Design review: a nanobody against a response regulator transcription factor

A lone glutamate stands out at this site, the only acidic side chain on a surface of helices and loops rich in arginine. The target is a response regulator transcription factor from the Terrabacteria group, possibly just one domain of it, and the binder is a nanobody. None of these binders has been made or tested, so all structures and binding effects are predictions.

Target sequence: MPCLLRGAAPQPINPGAVTQPEELSPSELRVLRHLPTNLTRPEIARALYVSINTINTHIRNVYSKLGAHDRSSAVQCARELGLLSTRLSGTSPK

Starting nanobody: DVQLQESGGGLVQAGGSLRLSCAASGSIAGMFIAGWWRQAPGKEREFVARISRDGRTRLADSVKGRFTISIDSAENTLALQMNRLKPEDTAVYYCFAVDIDAYWGQGTQVTVSS

Modelled complex:
């Protein structure tokens, strides 16, 4: 399945659903940016000073929001969407 | 914000050696983990080697015994010594470093001719 996070879903006409985030939260994005690094989930938890349960929850939400089913497809999707770098690759002269 | 810059890539004959370096604008030795990934043409990125802040290293099976990873704290660089190079080691090599955030270099080309 191709990456799902290409833009927010249209806002529902039901105002009570205004908090359905299609975008990654800051914490989810930070976890996503660690996924290409070969770190295990416990290592990511240590690097970010959070519990393994928090990491597992963030990864589950990242996979759901990207339409990914494993780490490799999540990383590929994030790369296609430009989510993996605070400085985009290809903007440097090198 | 840490910037990483690879150097030392190039063309080398099979059986030869190269040493890659990764210079950092912040302290590389203070990073939780630093290491190298590579990507050959038409292939997915592949883990190569990493070193943790406590000095423990881990290498991919395909490079164990041939590659060594180290940190030079005085020069603030991460190094990858590559010996007994094979054509299948041909790839762009990317430095990475991790603390609260993850940082990547732009990559350096290594080409191993037969």
């Amino acid at each position: 399945m191709p990456c799902l996070l290409r833009g927010a879903a249209p806002q529902p006409i039901n105002p009570g659903a205004v908090t359905q985030p299609e975008e990654l939260s800051p914490s989810e994005l930070r976890v996503l940016r660690h996924l290409p690094t070969n770190l295990t989930r416990p290592e990511i938890a240590r690097a970010l000073y959070v519990s393994i349960n928090t990491i597992n929850t963030h990864i589950r939400n990242v996979y759901s929001k990207l339409g990914a089913h494993d780490r490799s497809s999540a990383v590929q999707c994030a790369r296609e969407l430009g989510l993996l770098s605070t400085r985009l690759s290809g903007t440097s002269p090198k | 914000d840490v910037q990483l810059q690879e150097s030392g890539g190039g063309l080398v004959q099979a059986g030869g050696s190269l040493r890659l370096s990764c210079a950092a604008s912040g302290s590389i030795a203070g990073m939780f983990i630093a290491g190298w990934w590579r990507q050959a043409p038409g292939k997915e990125r592949e883990f190569v080697a990493r070193i943790s802040r406590d000095g423990r290293t881990r290498l991919a099976d395909s490079v164990k015994g041939r590659f060594t990873i180290s940190i030079d704290s005085a020069e603030n660089t991460l190094a990858l010594q590559m010996n007994r190079l094979k054509p299948e080691d041909t790839a762009v090599y990317y430095c990475f470093a991790v603390d609260i955030d993850a940082y990547w270099g732009q990559g350096t080309q290594v080409t191993v001719s037969s």

Numbering runs sequentially along each chain and follows no antibody scheme. At the start, the binder's R50 pairs with that glutamate, target E43, and its D101 with target R30. Binder F32 and I33 rest on target L39, while binder W37, F47, F96 and W104 line the target's P36–N38 loop. The starting design is the first lead, and every mutation is made on the current lead.

Candidate 1. The predicted outcome of D101T is a large loss of binding. In the lead, this CDR3 aspartate forms a salt bridge with target R30. Threonine is polar but cannot supply the negative charge, and the candidate has no reliable docked position.

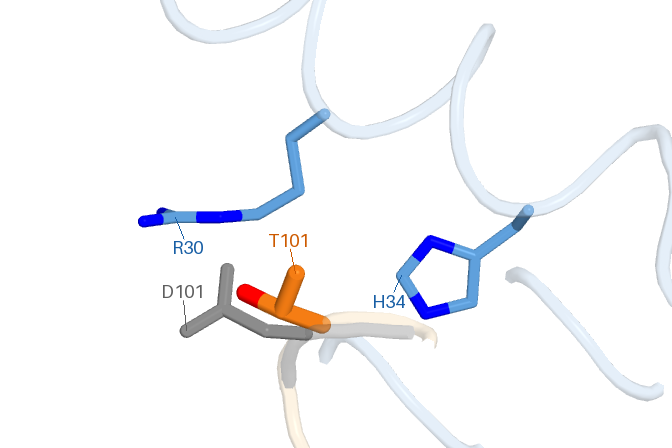
D101T is laid onto the earlier design's pose near target R30 and H34, with the old side chain gray, the new one orange and target residues blue. Only one of the repeated predictions is pictured each time, with dashes for its possible hydrogen bonds; the text follows the consensus of the predictions, so the two can differ.

Candidate 2. With I33K, the binder is expected to hold the target far more loosely. I33, in CDR1, packs against target L39, and the lysine version yields no dependable complex. A charged side chain is probably a poor neighbor for that leucine.

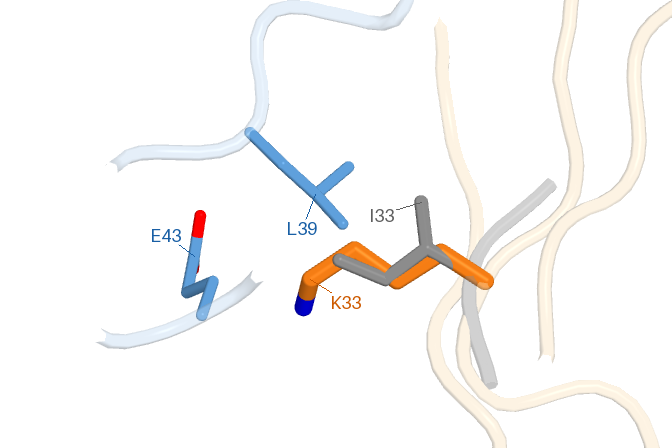
I33K is shown with target L39 and E43.

Candidate 3. F32D is modelled to bind much more weakly than the current lead. The CDR1 phenylalanine lies across target L39, E43, R46 and A47, whereas the aspartate version cannot be placed with confidence. Aspartate offers little packing surface and would bring a like charge toward E43, and either could contribute.

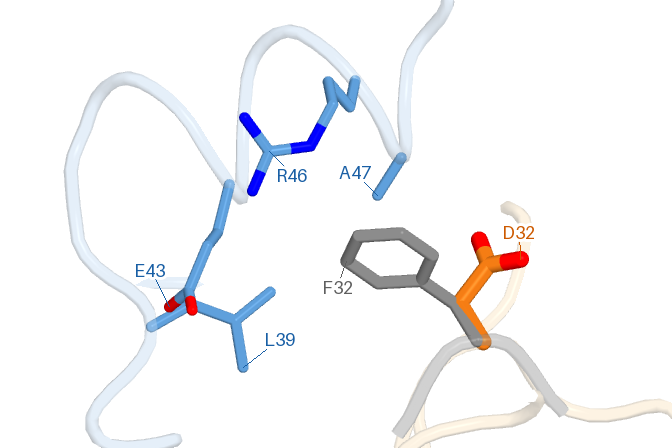
F32D is overlaid on the earlier design's pose beside target L39, E43, R46 and A47.

Candidate 4. For D99N, the prediction is a gain in binding. This CDR3 residue makes a backbone hydrogen bond with target H34 both before and after. The mutation removes a charge at nearly constant size, but the contacts do not explain the benefit. N99 is carried forward.

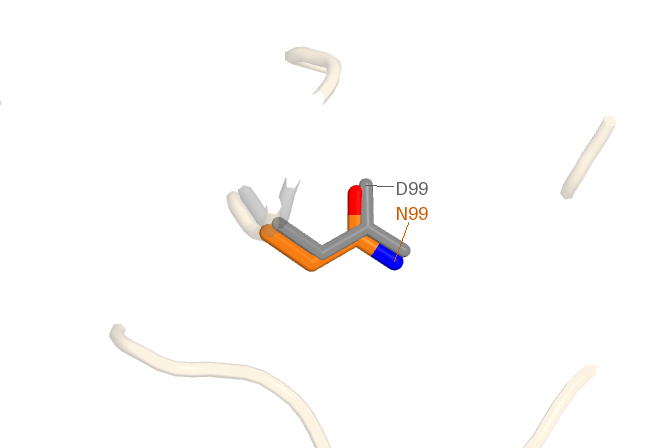
D99N is shown with no target residue close enough to be drawn.

Candidate 5. Relative to the current lead, R50V is predicted to strongly disfavor complex formation. R50, in CDR2, packs against and hydrogen-bonds to target N38 and makes the salt bridge with E43. Valine is short and cannot make either polar contact, which may be why no convincing complex emerges.

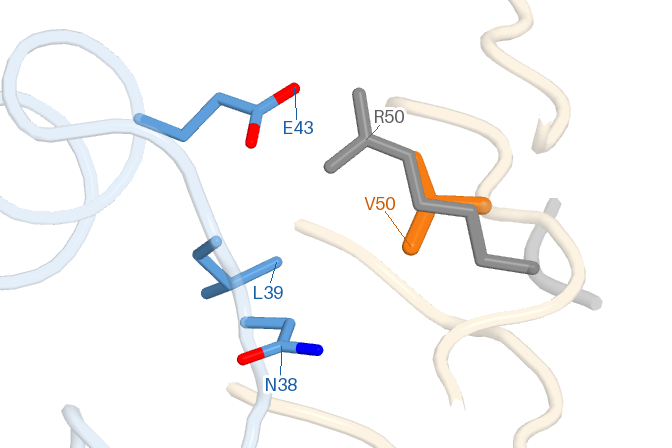
R50V is shown with target N38, L39 and E43.

Candidate 6. D101M sharply reduces computed binding. The salt bridge to target R30 disappears, methionine only grazes target H34, and the binder's neighboring I100 loses its own packing on R30. A longer, nonpolar side chain appears no better than threonine at replacing the charge.

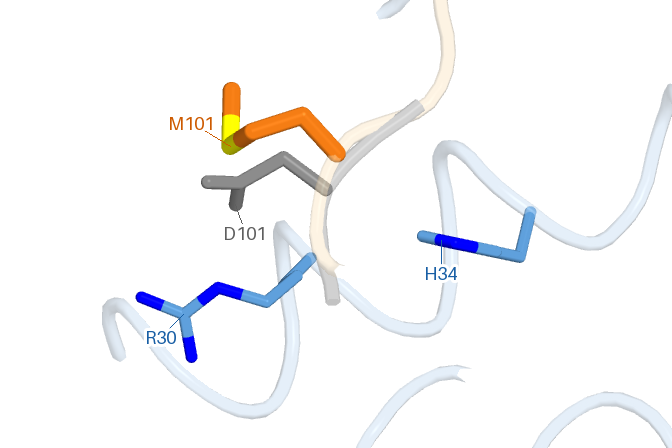
D101M is shown with target R30 and H34.

Candidate 7. The expected result of F32H is a large loss of binding. No trustworthy pose replaces the phenylalanine's fit against target L39, E43, R46 and A47. Histidine keeps a ring but is smaller and more polar, suggesting that this patch needs broad hydrophobic cover.

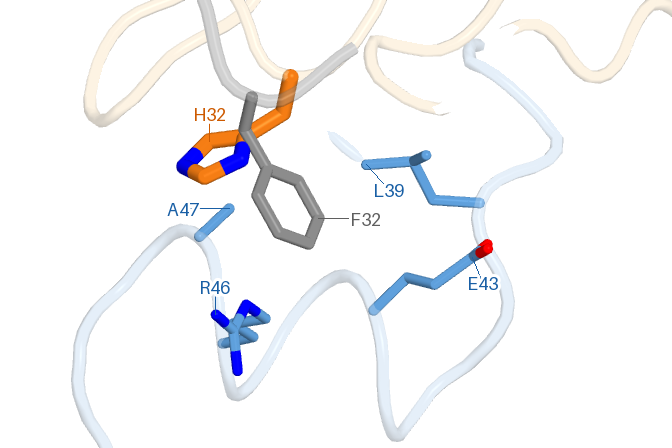
F32H is shown with target L39, E43, R46 and A47.

Candidate 8. With I100V, the binder is predicted to bind about as tightly as the current lead. In CDR3, isoleucine packs on target R30 and L48, while the smaller valine rests on Y49. One packing arrangement seems to substitute for the other, and the lead keeps I100.

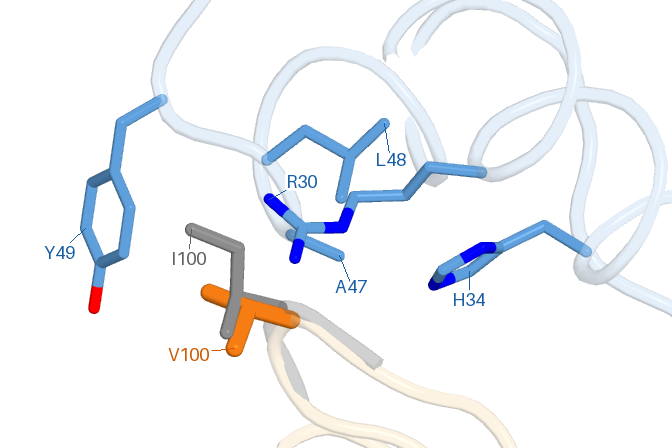
I100V is shown with target R30, H34, A47, L48 and Y49.

Candidate 9. I100M is computed to bind more strongly than the current lead. Methionine also trades target R30 and L48 for Y49, so that switch alone cannot explain the gain. Its longer, flexible side chain may fit the tyrosine ring better than valine does. M100 joins N99 in the lead.

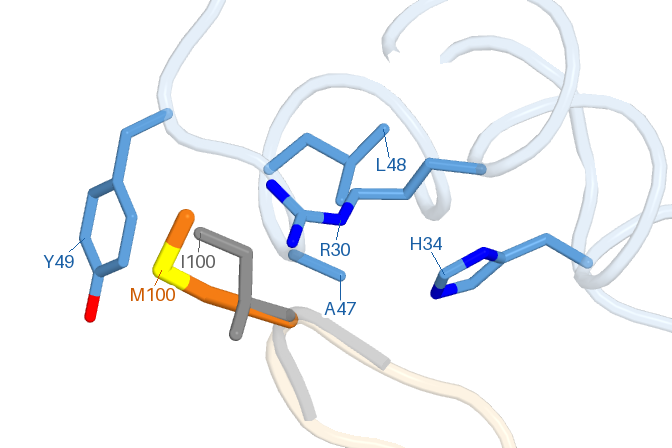
I100M is shown with target R30, H34, A47, L48 and Y49.

Candidate 10. For R50M, the prediction is a loss of binding. Methionine packs on target N38 but gives up the hydrogen bond to it and the salt bridge with E43. The binder's R58 steps in, pairing with E43 and bonding to the N38 backbone, and binder I33 now touches E43. These replacements may explain why the loss is milder than with valine.

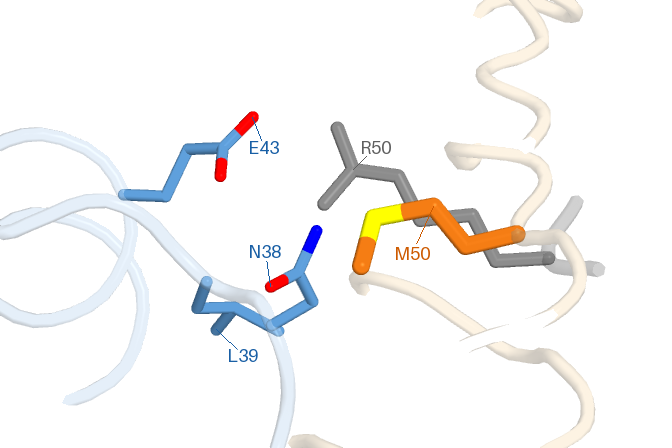
R50M is shown with target N38, L39 and E43.

Candidate 11. Against the current lead, D101W is expected to make complex formation much less favorable. Tryptophan cannot reproduce the salt bridge with target R30, and the binding geometry becomes uncertain. Since three very different neutral side chains fare badly here, the missing charge is the likeliest common cause.

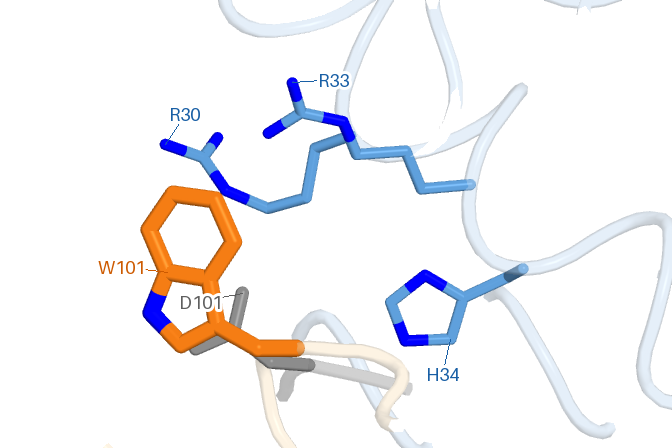
D101W is shown with target R30, R33 and H34.

Candidate 12. A102P boosts predicted binding. The CDR3 alanine only brushes target R33, H34 and T37, whereas proline packs against R33 and H34. The backbone hydrogen bond with H34 passes from binder N99 to M100, which also gains packing on target L48, while binder W104 leaves T37. Proline restricts the backbone and may hold the loop in a better-fitting shape. The lead now carries D99N+I100M+A102P.

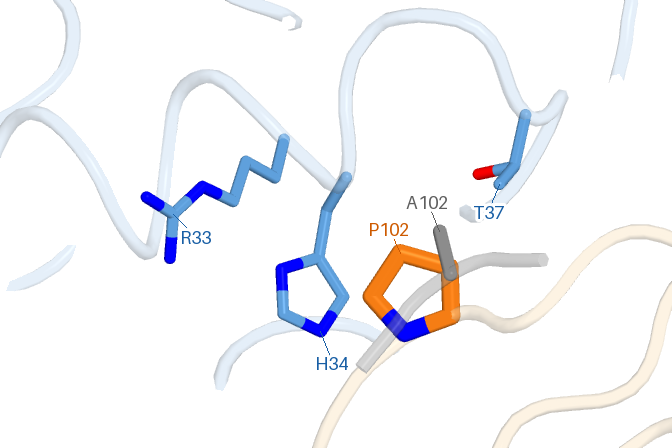
A102P is shown with target R33, H34 and T37.

Candidate 13. The modelled outcome of F96E is a large loss of binding. Glutamate still packs on target T37, as this CDR3 phenylalanine does, but binder R50 loses a hydrogen bond to target N38. Replacing a hydrophobic ring with a charge probably makes a poorer seat for the target loop, even with the contact retained.

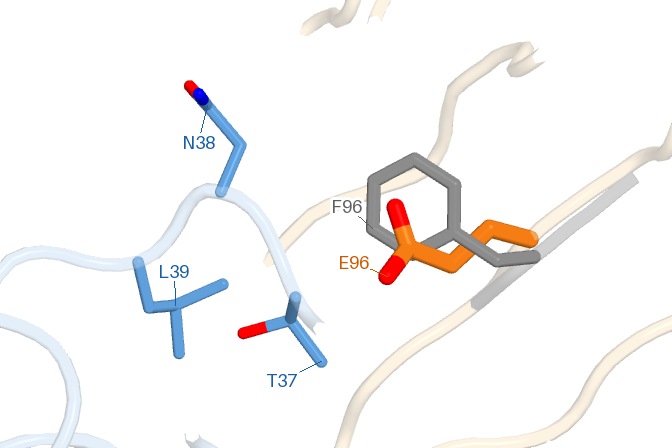
F96E is shown with target T37, N38 and L39.

Candidate 14. With R50Y, the binder is predicted to grip the target far more loosely. In the lead, R50 hydrogen-bonds to both the backbone and side chain of target N38 and pairs with E43. The tyrosine version finds no credible pose. Its single hydroxyl seems a poor substitute for arginine's positive charge and several hydrogen-bond donors.

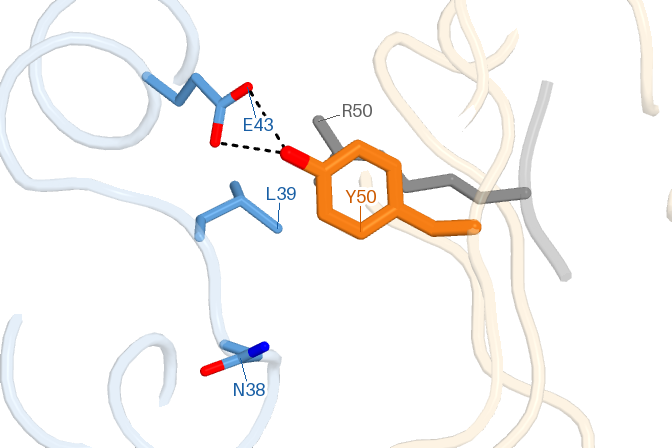
R50Y is shown with target N38, L39 and E43.

Candidate 15. F96N is expected to bind much more weakly than the current lead. Asparagine hardly reaches target T37, and new packing between binder W37 and target P36 does not compensate. Because a neutral amide fares badly as glutamate does, the shared problem is probably loss of the large nonpolar ring.

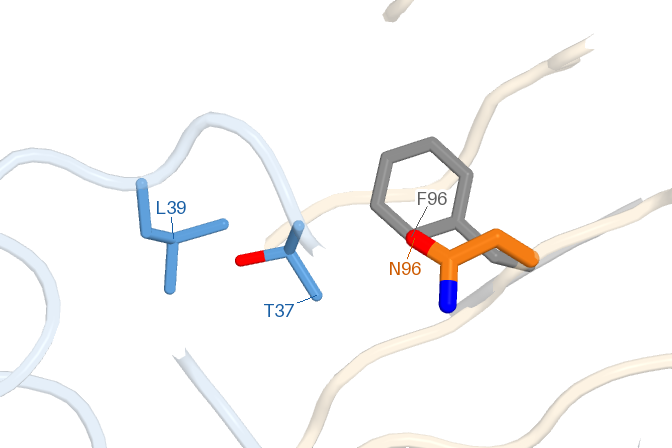
F96N is shown with target T37 and L39.

Candidate 16. For P102I, the computed effect is a large drop in binding. Isoleucine packs on target H34 and T37 in place of R33 and H34, and binder M100 loses its backbone hydrogen bond with H34. This suggests that proline's contribution depends on its shape and backbone constraint more than on hydrophobic bulk.

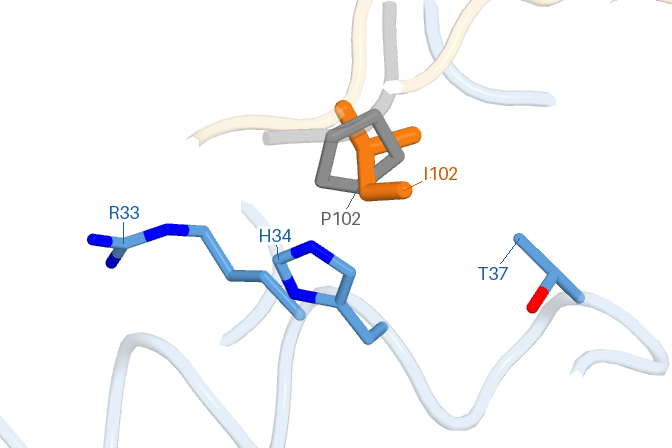
P102I is shown with target R33, H34 and T37.

Candidate 17. Compared with the current lead, I33P leaves predicted complex formation essentially unaffected. Proline keeps the packing on target L39, but the pose shifts: binder F32 loses target L39, E43 and R46, while binder P102 gains T37. The contacts do not make clear why this costs so little. The lead keeps I33.

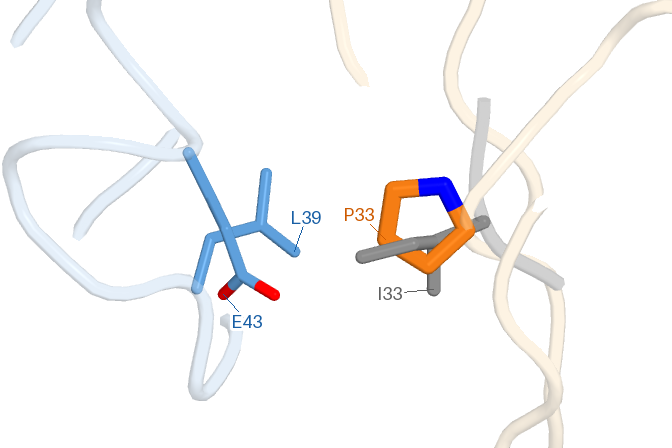
I33P is shown with target L39 and E43.

Candidate 18. F32N greatly reduces modelled binding. Where phenylalanine spans target L39, E43, R46 and A47, asparagine only skims A47, and renewed packing of binder W104 on target T37 does not make up for it. As with aspartate and histidine, a smaller, more polar side chain seems ill suited to this patch.

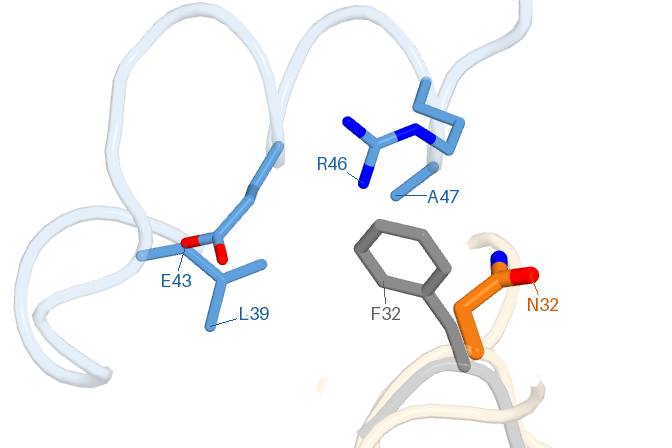
F32N is shown with target L39, E43, R46 and A47.

The best design overall is candidate 12, with D99N+I100M+A102P, all in CDR3. It is predicted to bind far better than the starting nanobody, and its interface is modelled with confidence.

Final sequence: DVQLQESGGGLVQAGGSLRLSCAASGSIAGMFIAGWWRQAPGKEREFVARISRDGRTRLADSVKGRFTISIDSAENTLALQMNRLKPEDTAVYYCFAVNMDPYWGQGTQVTVSS

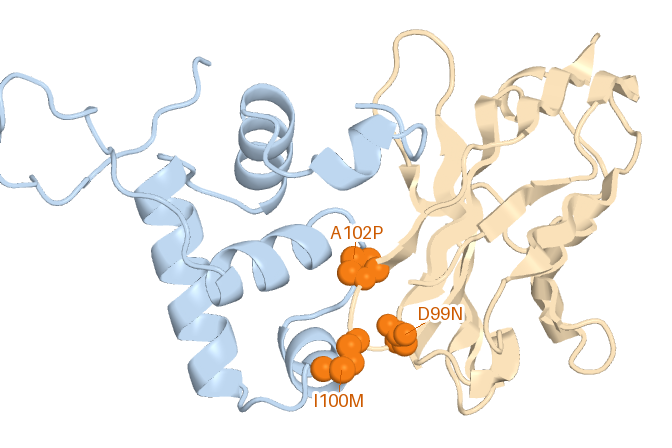
The whole final complex has the target in pale blue, the binder in pale orange and the side chains that differ from the start as orange spheres.

On this target, the predictions favor two salt bridges with hydrophobic packing around them. Binder position 50 should be arginine, to reach target E43 and N38, and position 101 should be aspartate, facing target R30. Every neutral replacement tried at either position weakens predicted binding.

The models also prefer phenylalanine at binder position 32, over target L39, E43, R46 and A47, and at position 96, against T37. Smaller, polar or acidic side chains are best avoided at both. Position 33, beside target L39, accepts nonpolar isoleucine or proline, the latter with a shifted pose, while lysine is disfavored.

The predicted gains come from CDR3: neutral asparagine at 99, methionine at 100 against target L48 and Y49, and proline at 102 against target R33 and H34. Isoleucine at 102 is best avoided, as is, by inference, any change that breaks the loop's backbone hydrogen bond with target H34.